The surface this nanobody covered on its target, a CRM domain-containing protein, ran from a loop and a short strand across to the face of a helix, with hydrophobic side chains lying among charged ones. All the structures and changes in binding described here came from computer prediction, and none was measured at the bench.

Target sequence: MIQLSSKERAFLRKLAHNLEPIVRIGKDGIDENVLKSIAEVVKKRELIKVKILQNSSVEIDREMADEIARDTKSVFVDRIGKILIFFKPKTTKDAKITPEFNEFRKSRKNKR

Starting nanobody: EVQLVESGGGLVQAGGSLRLSCVASGIGASIDPMAWYRQPPGNERDWVATILPGTTNYADSVKGRFTVSRDNAKNTLYLQMNSLEPEDTATYYCWDFDRKIWGQGTLVTVSS

Predicted complex (target, then binder):
């Protein structure tokens, strides 16, 4: 999976600003069904929010977020309170977020 | 252009049942992924349930009482609400994750 710079994370966080959380994690925590849901939606949608519900047993930390990313073959972008943001580049012609990300990444390389 | 129209709201006594419908119409209309939200009088919208391919998730406050189903031939999402409580009083909205649109809402009033 790709590694993200601070500026790349900020760019993706900006694109995610108006998204509604599509997957929620409740009292039962992260199980195989939750991971499958995240993997399916992030593959199709490229950029998603996952919300940890109040009273969830899940500890919200970087290690948990990175584990979810590994298990769903995606990249952890950022955490904002109870919201986790994940990104998965999409190589098909119908991609909407990945082309903007690639253009952003390319413009940064050209400046160096 | 896709439009979402909710219906089936009304006045019901506590303990009663209602079934809400959300009809997605227009070119390219579909009903997944979608969600139900509700807005109690004087409050912000709260998440109720999300339907994804292969799974459905519910807010803790409605688990066991509310069920989401769909009729793909009619592009209609349903919310079956049983054992209604006065705290379920709200305007109920459906949300289309792909098109980022809300329906107009349908009012549910639960009297004690």
């Amino acid at each position: 999976m790709i590694q993200l710079s601070s500026k790349e994370r900020a760019f993706l966080r900006k694109l995610a600003h108006n998204l509604e959380p599509i997957v929620r994690i409740g009292k039962d925590g992260i199980d195989e069904n939750v991971l499958k849901s995240i993997a399916e939606v992030v593959k199709k949608r490229e950029l998603i929010k996952v919300k940890i519900l109040q009273n969830s047993s899940v500890e919200i930390d970087r290690e948990m977020a990175d584990e979810i990313a590994r298990d769903t073959k995606s990249v952890f972008v950022d955490r904002i309170g109870k919201i986790l943001i994940f990104f998965k580049p999409k190589t098909t012609k119908d991609a909407k977020i990945t082309p903007e990300f690639n253009e952003f990444r390319k413009s940064r390389k050209n400046k160096r | 252009e896709v439009q979402l129209v909710e219906s089936g709201g009304g006045l019901v006594q506590a303990g009663g049942s209602l079934r809400l419908s959300c009809v997605a119409s227009g070119i390219g209309a579909s009903i997944d992924p979608m969600a139900w939200y509700r807005q109690p009088p004087g409050n912000e919208r709260d998440w109720v349930a999300t339907i994804l391919p292969g799974t459905t998730n519910y807010a803790d406050s409605v688990k066991g009482r509310f069920t989401v189903s769909r009729d793909n031939a009619k592009n209609t999402l349903y919310l079956q609400m049983n054992s209604l409580e006065p705290e379920d009083t709200a305007t109920y909205y459906c949300w289309d994750f792909d098109r980022k649109i809300w329906g107009q809402g349908t009012l549910v009033t639960v009297s004690s």

Residues are numbered sequentially along each chain, without an antibody numbering scheme. At the start, the binder's Pro33 (CDR1), Leu52 (CDR2) and Phe97 (CDR3) gathered around the target's Ile22, and its Asp98 paired with the target's Arg45. Each step was made on the current lead, the best design up to then, and mutated positions are always the binder's.

## Step 1: positions 50, 97 and 98

Arginine in place of Thr50, glutamine in place of Phe97 and phenylalanine in place of Asp98 together seemed to diminish predicted affinity sharply. No reliable complex emerged. The mutations removed both the ring lying against the target's Glu20, Pro21 and Ile22 and the salt bridge to its Arg45, so the blame could not be assigned.

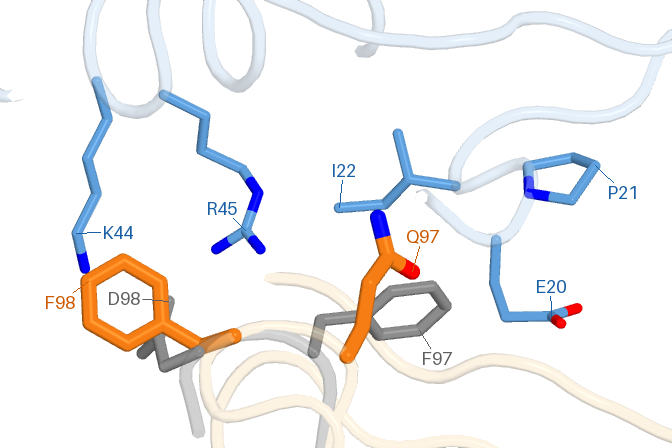
Glutamine at 97 and phenylalanine at 98 on the earlier pose, with old side chains gray, new ones orange and the target's Glu20, Pro21, Ile22, Lys44 and Arg45 blue. Dashes in these pictures mark polar contacts in a single prediction; the description keeps to bonds found in a majority of the models.

## Step 2: position 95

With arginine in place of Trp95, the modelled bond was about as strong as in the current lead. Packing on the target's Glu20 became a salt bridge, but the binder's Tyr37 lost its hydrogen bond to that glutamate, and Phe97 lost some contacts. Gains and losses apparently cancelled, and tryptophan stayed.

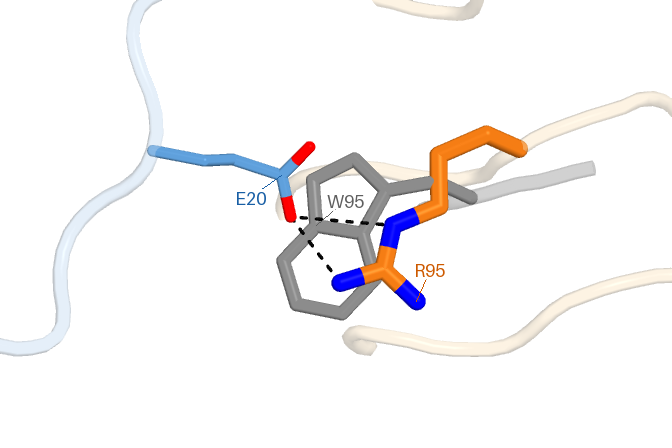
Arginine in place of Trp95, beside the target's Glu20.

## Step 3: position 52

According to the prediction, arginine in place of Leu52 made the binder far worse at holding the target. Leucine had rested on the target's Ile22 and Val41, and the variant found no convincing placement. A long, charged side chain probably suited that greasy patch poorly.

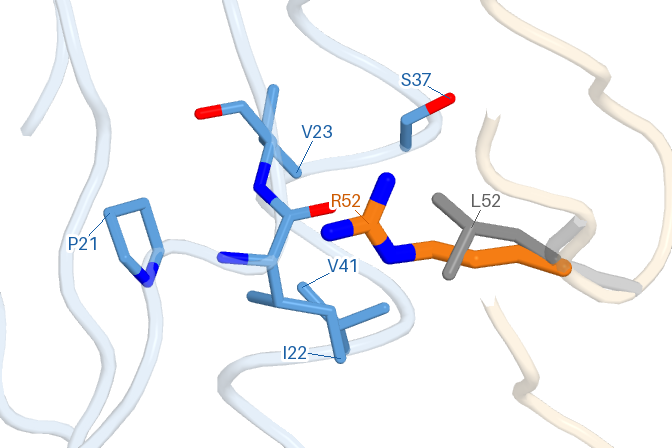
Arginine in place of Leu52 on the earlier pose, near the target's Ile22, Val23, Ser37 and Val41.

## Step 4: position 33

Tryptophan in place of Pro33 seemed to cut predicted affinity severely. Proline had sat against the target's Ile22, and without it the docking became uncertain. The double ring may have been too bulky for the space.

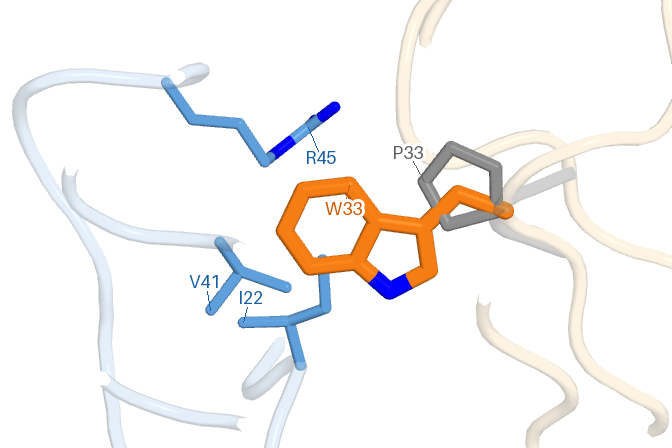
Tryptophan in place of Pro33 on the earlier pose, near the target's Ile22, Val41 and Arg45.

## Step 5: positions 52, 55 and 98

In the variant with threonine in place of Leu52 and serine in place of both Thr55 and Asp98, computed binding was much weaker. No dependable structure resulted. Thr55 had only grazed the target's Ser37, making the shortened hydrophobic side chain at 52 and the missing charge at 98 the likelier causes.

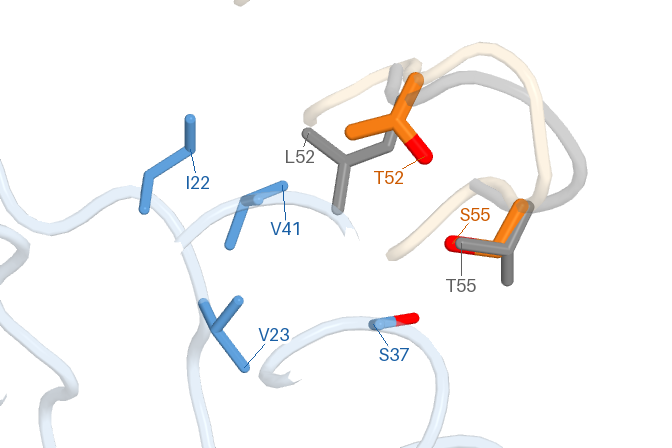
Threonine at 52 and serine at 55 on the earlier pose, near the target's Ile22, Val23, Ser37 and Val41.

## Step 6: positions 33, 53 and 98

Glycine in place of Pro33, asparagine in place of Pro53 and glutamine in place of Asp98 were predicted to leave the binder far worse at gripping the target. The complex could not be modelled reliably. Removing two prolines may have loosened the loops, and neutral glutamine could not form a salt bridge with the target's Arg45.

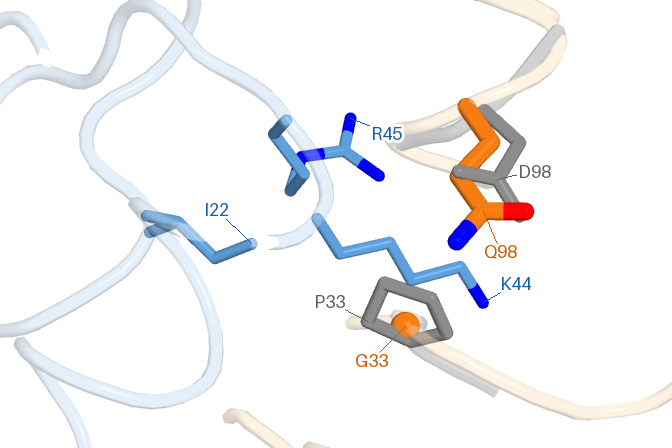
Glycine at 33 and glutamine at 98 on the earlier pose, near the target's Ile22, Lys44 and Arg45.

## Step 7: position 54

Tyrosine in place of Gly54 seemed to enhance predicted affinity. Glycine had made no lasting contact, whereas tyrosine lay along the target's helix at Asn33 and Lys36, hydrogen-bonded to Glu40, and bonded through its backbone to Ser37. The binder's Leu52 shifted from the target's Val41 toward Val23 and Ser37. Fuller engagement of the helix probably explained the gain, and this became the current lead.

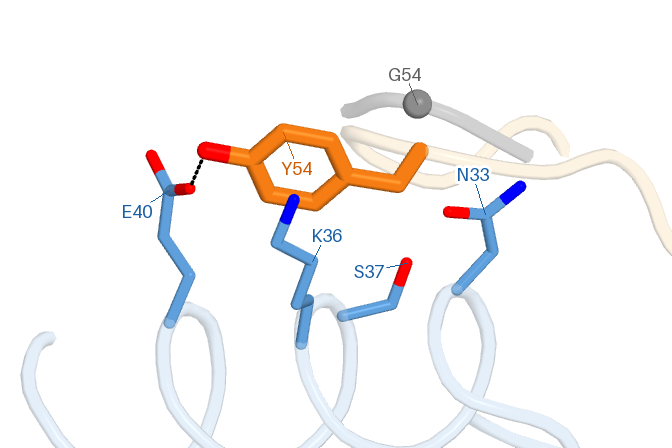
Tyrosine in place of Gly54, with the old binder laid onto the new pose, beside the target's Asn33, Lys36, Ser37 and Glu40.

## Step 8: position 57

With arginine in place of Asn57, the computed bond was far weaker than in the current lead. Arginine kept the hydrogen bond to the backbone of the target's Arg24 and even added packing on its Val34, so the contacts did not account for the drop.

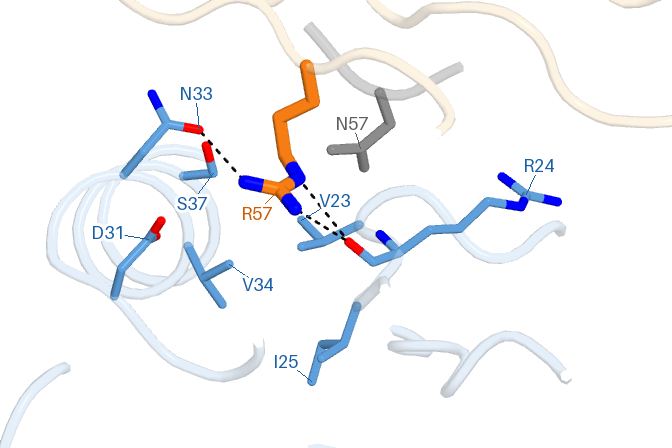
Arginine in place of Asn57, near the target's Arg24, Asn33, Val34 and Ser37.

## Step 9: position 52

By the prediction, methionine in place of Leu52 made the binder worse at holding on. It still touched the target's Val23 and Ser37 but let go of Ile22. Being hydrophobic was apparently not enough, and leucine's branched shape may have fitted better.

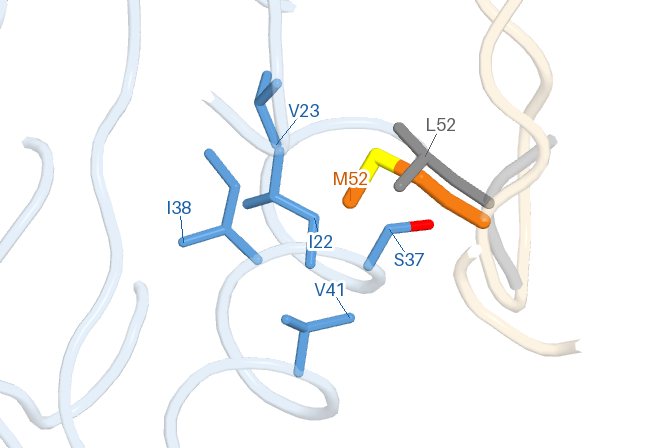
Methionine in place of Leu52, among the target's Ile22, Val23, Ser37, Ile38 and Val41.

## Step 10: positions 31, 52 and 55

Leucine in place of Ile31, phenylalanine in place of Leu52 and glycine in place of Thr55 appeared to lower modelled affinity. Position 31 made no steady contact either way. Phenylalanine kept leucine's partners and added the target's Val41, but glycine gave up threonine's packing on the target's Asn33 and Val34. Either the larger ring or the missing side chain could have been responsible.

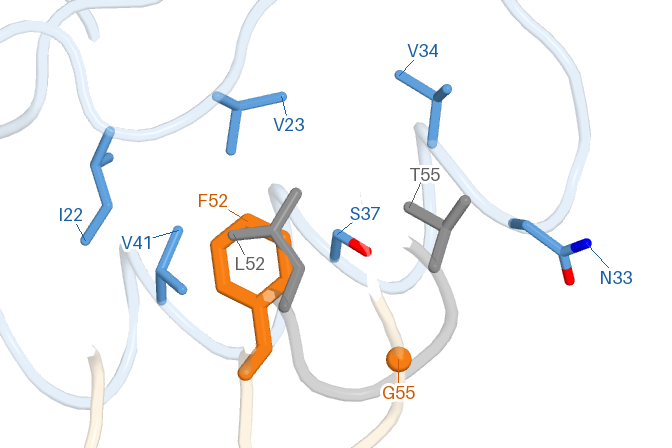
Phenylalanine at 52 and glycine at 55, near the target's Ile22, Asn33, Val34, Ser37 and Val41.

## Step 11: position 97

In the variant with valine in place of Phe97, predicted binding was weaker than in the current lead. Valine reached the target's Ile22 but not its Glu20, which also slipped away from the binder's Tyr37 and Trp95. It was probably too small to stand in for an aromatic ring.

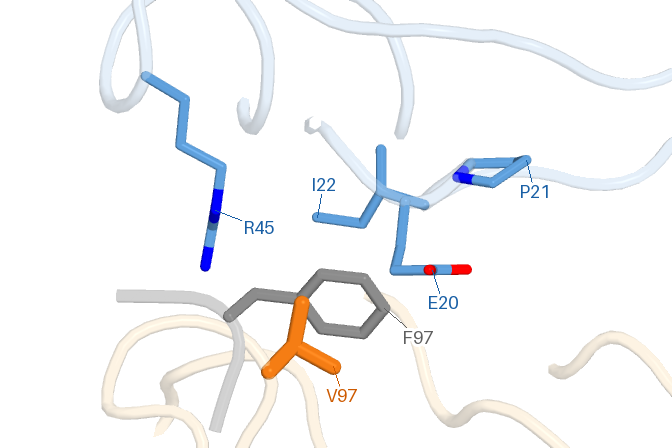
Valine in place of Phe97, near the target's Glu20, Pro21, Ile22 and Arg45.

## Step 12: position 54

According to the prediction, lysine in place of Tyr54 made the binder better at holding the target. The tyrosine's contacts along the helix gave way to packing and a backbone hydrogen bond at the target's Glu40, with no salt bridge. The binder's Leu52 regained the target's Val41, while framework residues Tyr37 and Trp47 picked up the target's Arg24 and Leu53, respectively. This reseating may have been the real benefit, and lysine was carried forward.

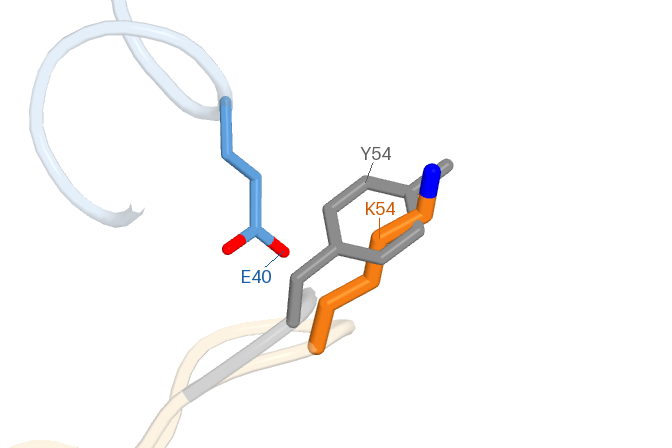
Lysine in place of Tyr54, with the old binder laid onto the new pose, beside the target's Glu40.

## Step 13: positions 52, 54 and 100

Alanine in place of Leu52, glycine in place of Lys54 and aspartate in place of Lys100 seemed to reduce predicted affinity drastically. No trustworthy arrangement remained. Lys100 had only brushed the target, so stripping two CDR2 side chains from the target's Ile22, Ser37, Glu40 and Val41 was the more plausible cause.

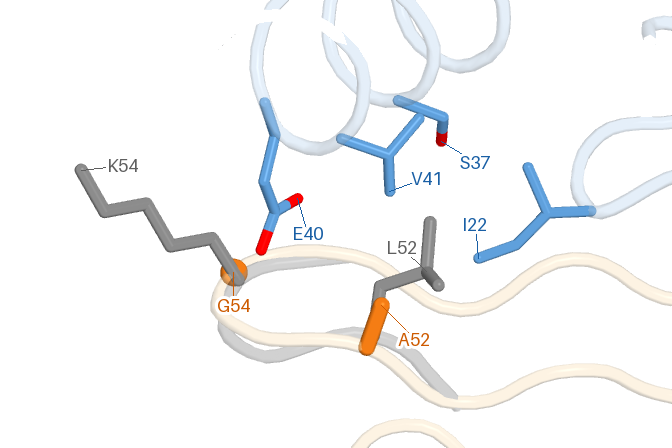
Alanine at 52 and glycine at 54 on the earlier pose, near the target's Ile22, Ser37, Glu40 and Val41.

## Step 14: position 54

With serine in place of Lys54, the modelled bond was about as strong as in the current lead. Serine kept the backbone hydrogen bond to the target's Glu40 and added one from its hydroxyl, while the binder's Thr55 lost one to that residue. A positive charge thus appeared dispensable, though lysine was retained.

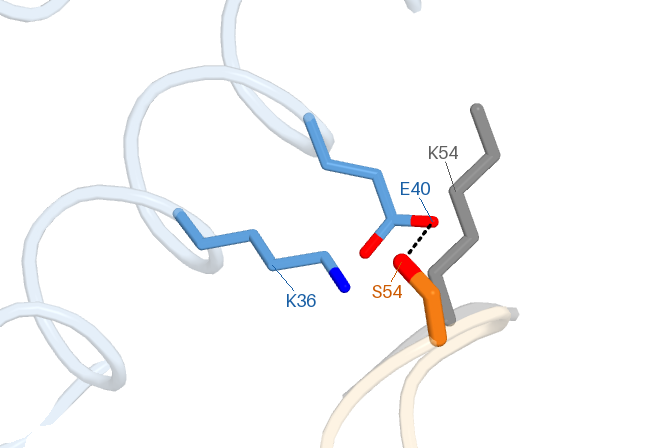
Serine in place of Lys54, beside the target's Lys36 and Glu40.

## Step 15: positions 29, 33 and 97

Serine in place of Ala29, with tyrosine in place of both Pro33 and Phe97, was predicted to improve the binder's hold. Position 29 stayed out of contact. Tyr33 lay against the target's Val41 and Lys44 instead of Ile22, suggesting that a single ring could fit where tryptophan had not. Tyr97 left the target's Glu20 but kept Ile22 and the backbone bond to Arg45, and gained a hydrogen bond to Arg24. The three contributions could not be separated, and all entered the current lead.

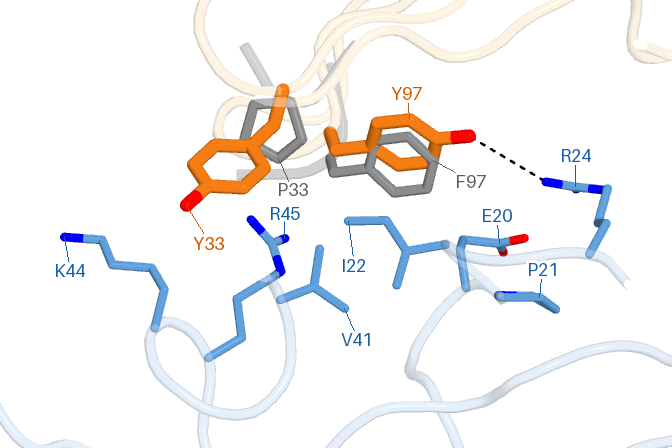
Tyrosines in place of Pro33 and Phe97, near the target's Ile22, Arg24, Val41, Lys44 and Arg45.

## Step 16: position 54

Tyrosine in place of Lys54 seemed to diminish computed affinity. It made the same kinds of contact with the target's Glu40 as lysine, although the binder's Leu52 lost touch with that glutamate. So small a difference explained little, but the result agreed with step 12, and lysine stayed.

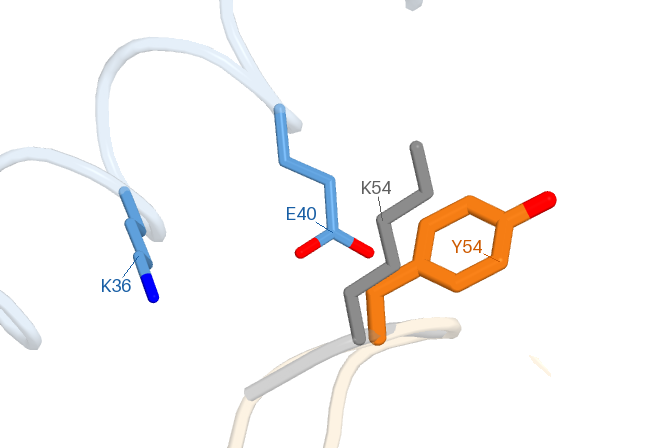
Tyrosine in place of Lys54, beside the target's Lys36 and Glu40.

## Step 17: positions 55, 97 and 100

In the variant with glycine in place of Thr55, isoleucine in place of Tyr97 and arginine in place of Lys100, predicted binding was far weaker. Its placement on the target was unresolved. Thr55 had been packing on the target's Lys36 and hydrogen-bonding to Ser37 and Glu40, while Tyr97 had linked Ile22, Arg24 and Arg45. Losing either side chain could have been costly.

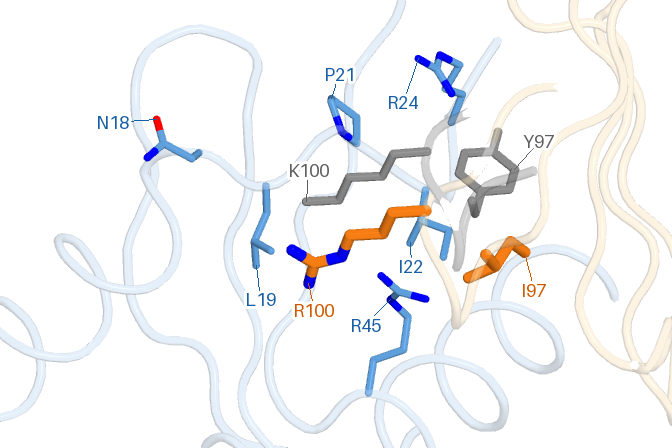
Isoleucine at 97 and arginine at 100, near the target's Asn18, Ile22, Arg24 and Arg45.

## Step 18: position 98

According to the prediction, serine in place of Asp98 made the binder far worse at holding the target. This mutation alone left no credible complex, pointing to the salt bridge with the target's Arg45 as an anchor. Its loss may also have contributed in steps 1, 5 and 6.

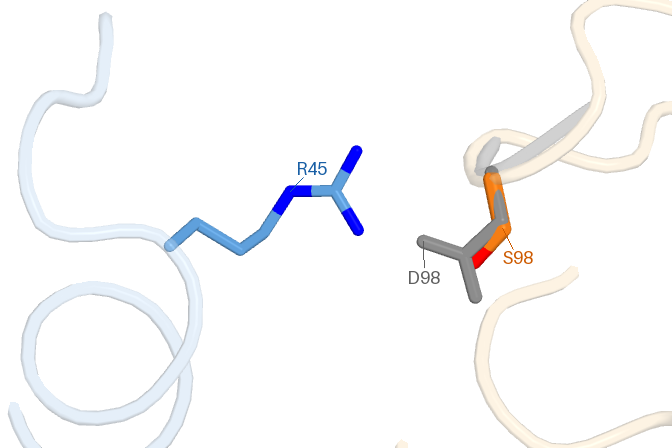
Serine in place of Asp98 on the earlier pose, beside the target's Arg45.

## The resulting design and what the target wants

The best design came from step 15 and differed from the start by Ser29, Tyr33, Lys54 and Tyr97. It was predicted to bind far better than the starting nanobody, with a confidently modelled interface.

Final nanobody: EVQLVESGGGLVQAGGSLRLSCVASGIGSSIDYMAWYRQPPGNERDWVATILPKTTNYADSVKGRFTVSRDNAKNTLYLQMNSLEPEDTATYYCWDYDRKIWGQGTLVTVSS

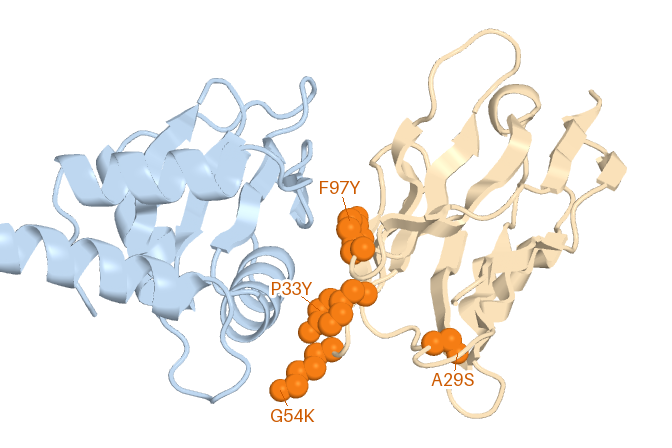
The whole final complex, with the target pale blue, the binder pale orange and the side chains that differ from the start as orange spheres.

The predictions favored aspartate at binder position 98, facing the target's Arg45, and leucine at 52, against its Ile22 and Val41. They favored an aromatic ring at 97 over the target's Ile22, and tyrosines at 97 and 33 were beneficial as part of one set of mutations. Along the target's helix, lysine or serine suited position 54 beside Glu40, and threonine at 55 supplied hydrogen bonds, though it was never tested alone. The framework added contacts to the target's Arg24 from Tyr37 and Trp47, and an untested salt bridge from Lys63 to the target's Asp28.

The predictions argued against losing the negative charge at 98, and against arginine or methionine at 52, tryptophan at 33, arginine at 57 and valine at 97. Overall, they favored side chains closely sized to the hydrophobic patch, with hydrogen bonds and a firm charge pair around its rim.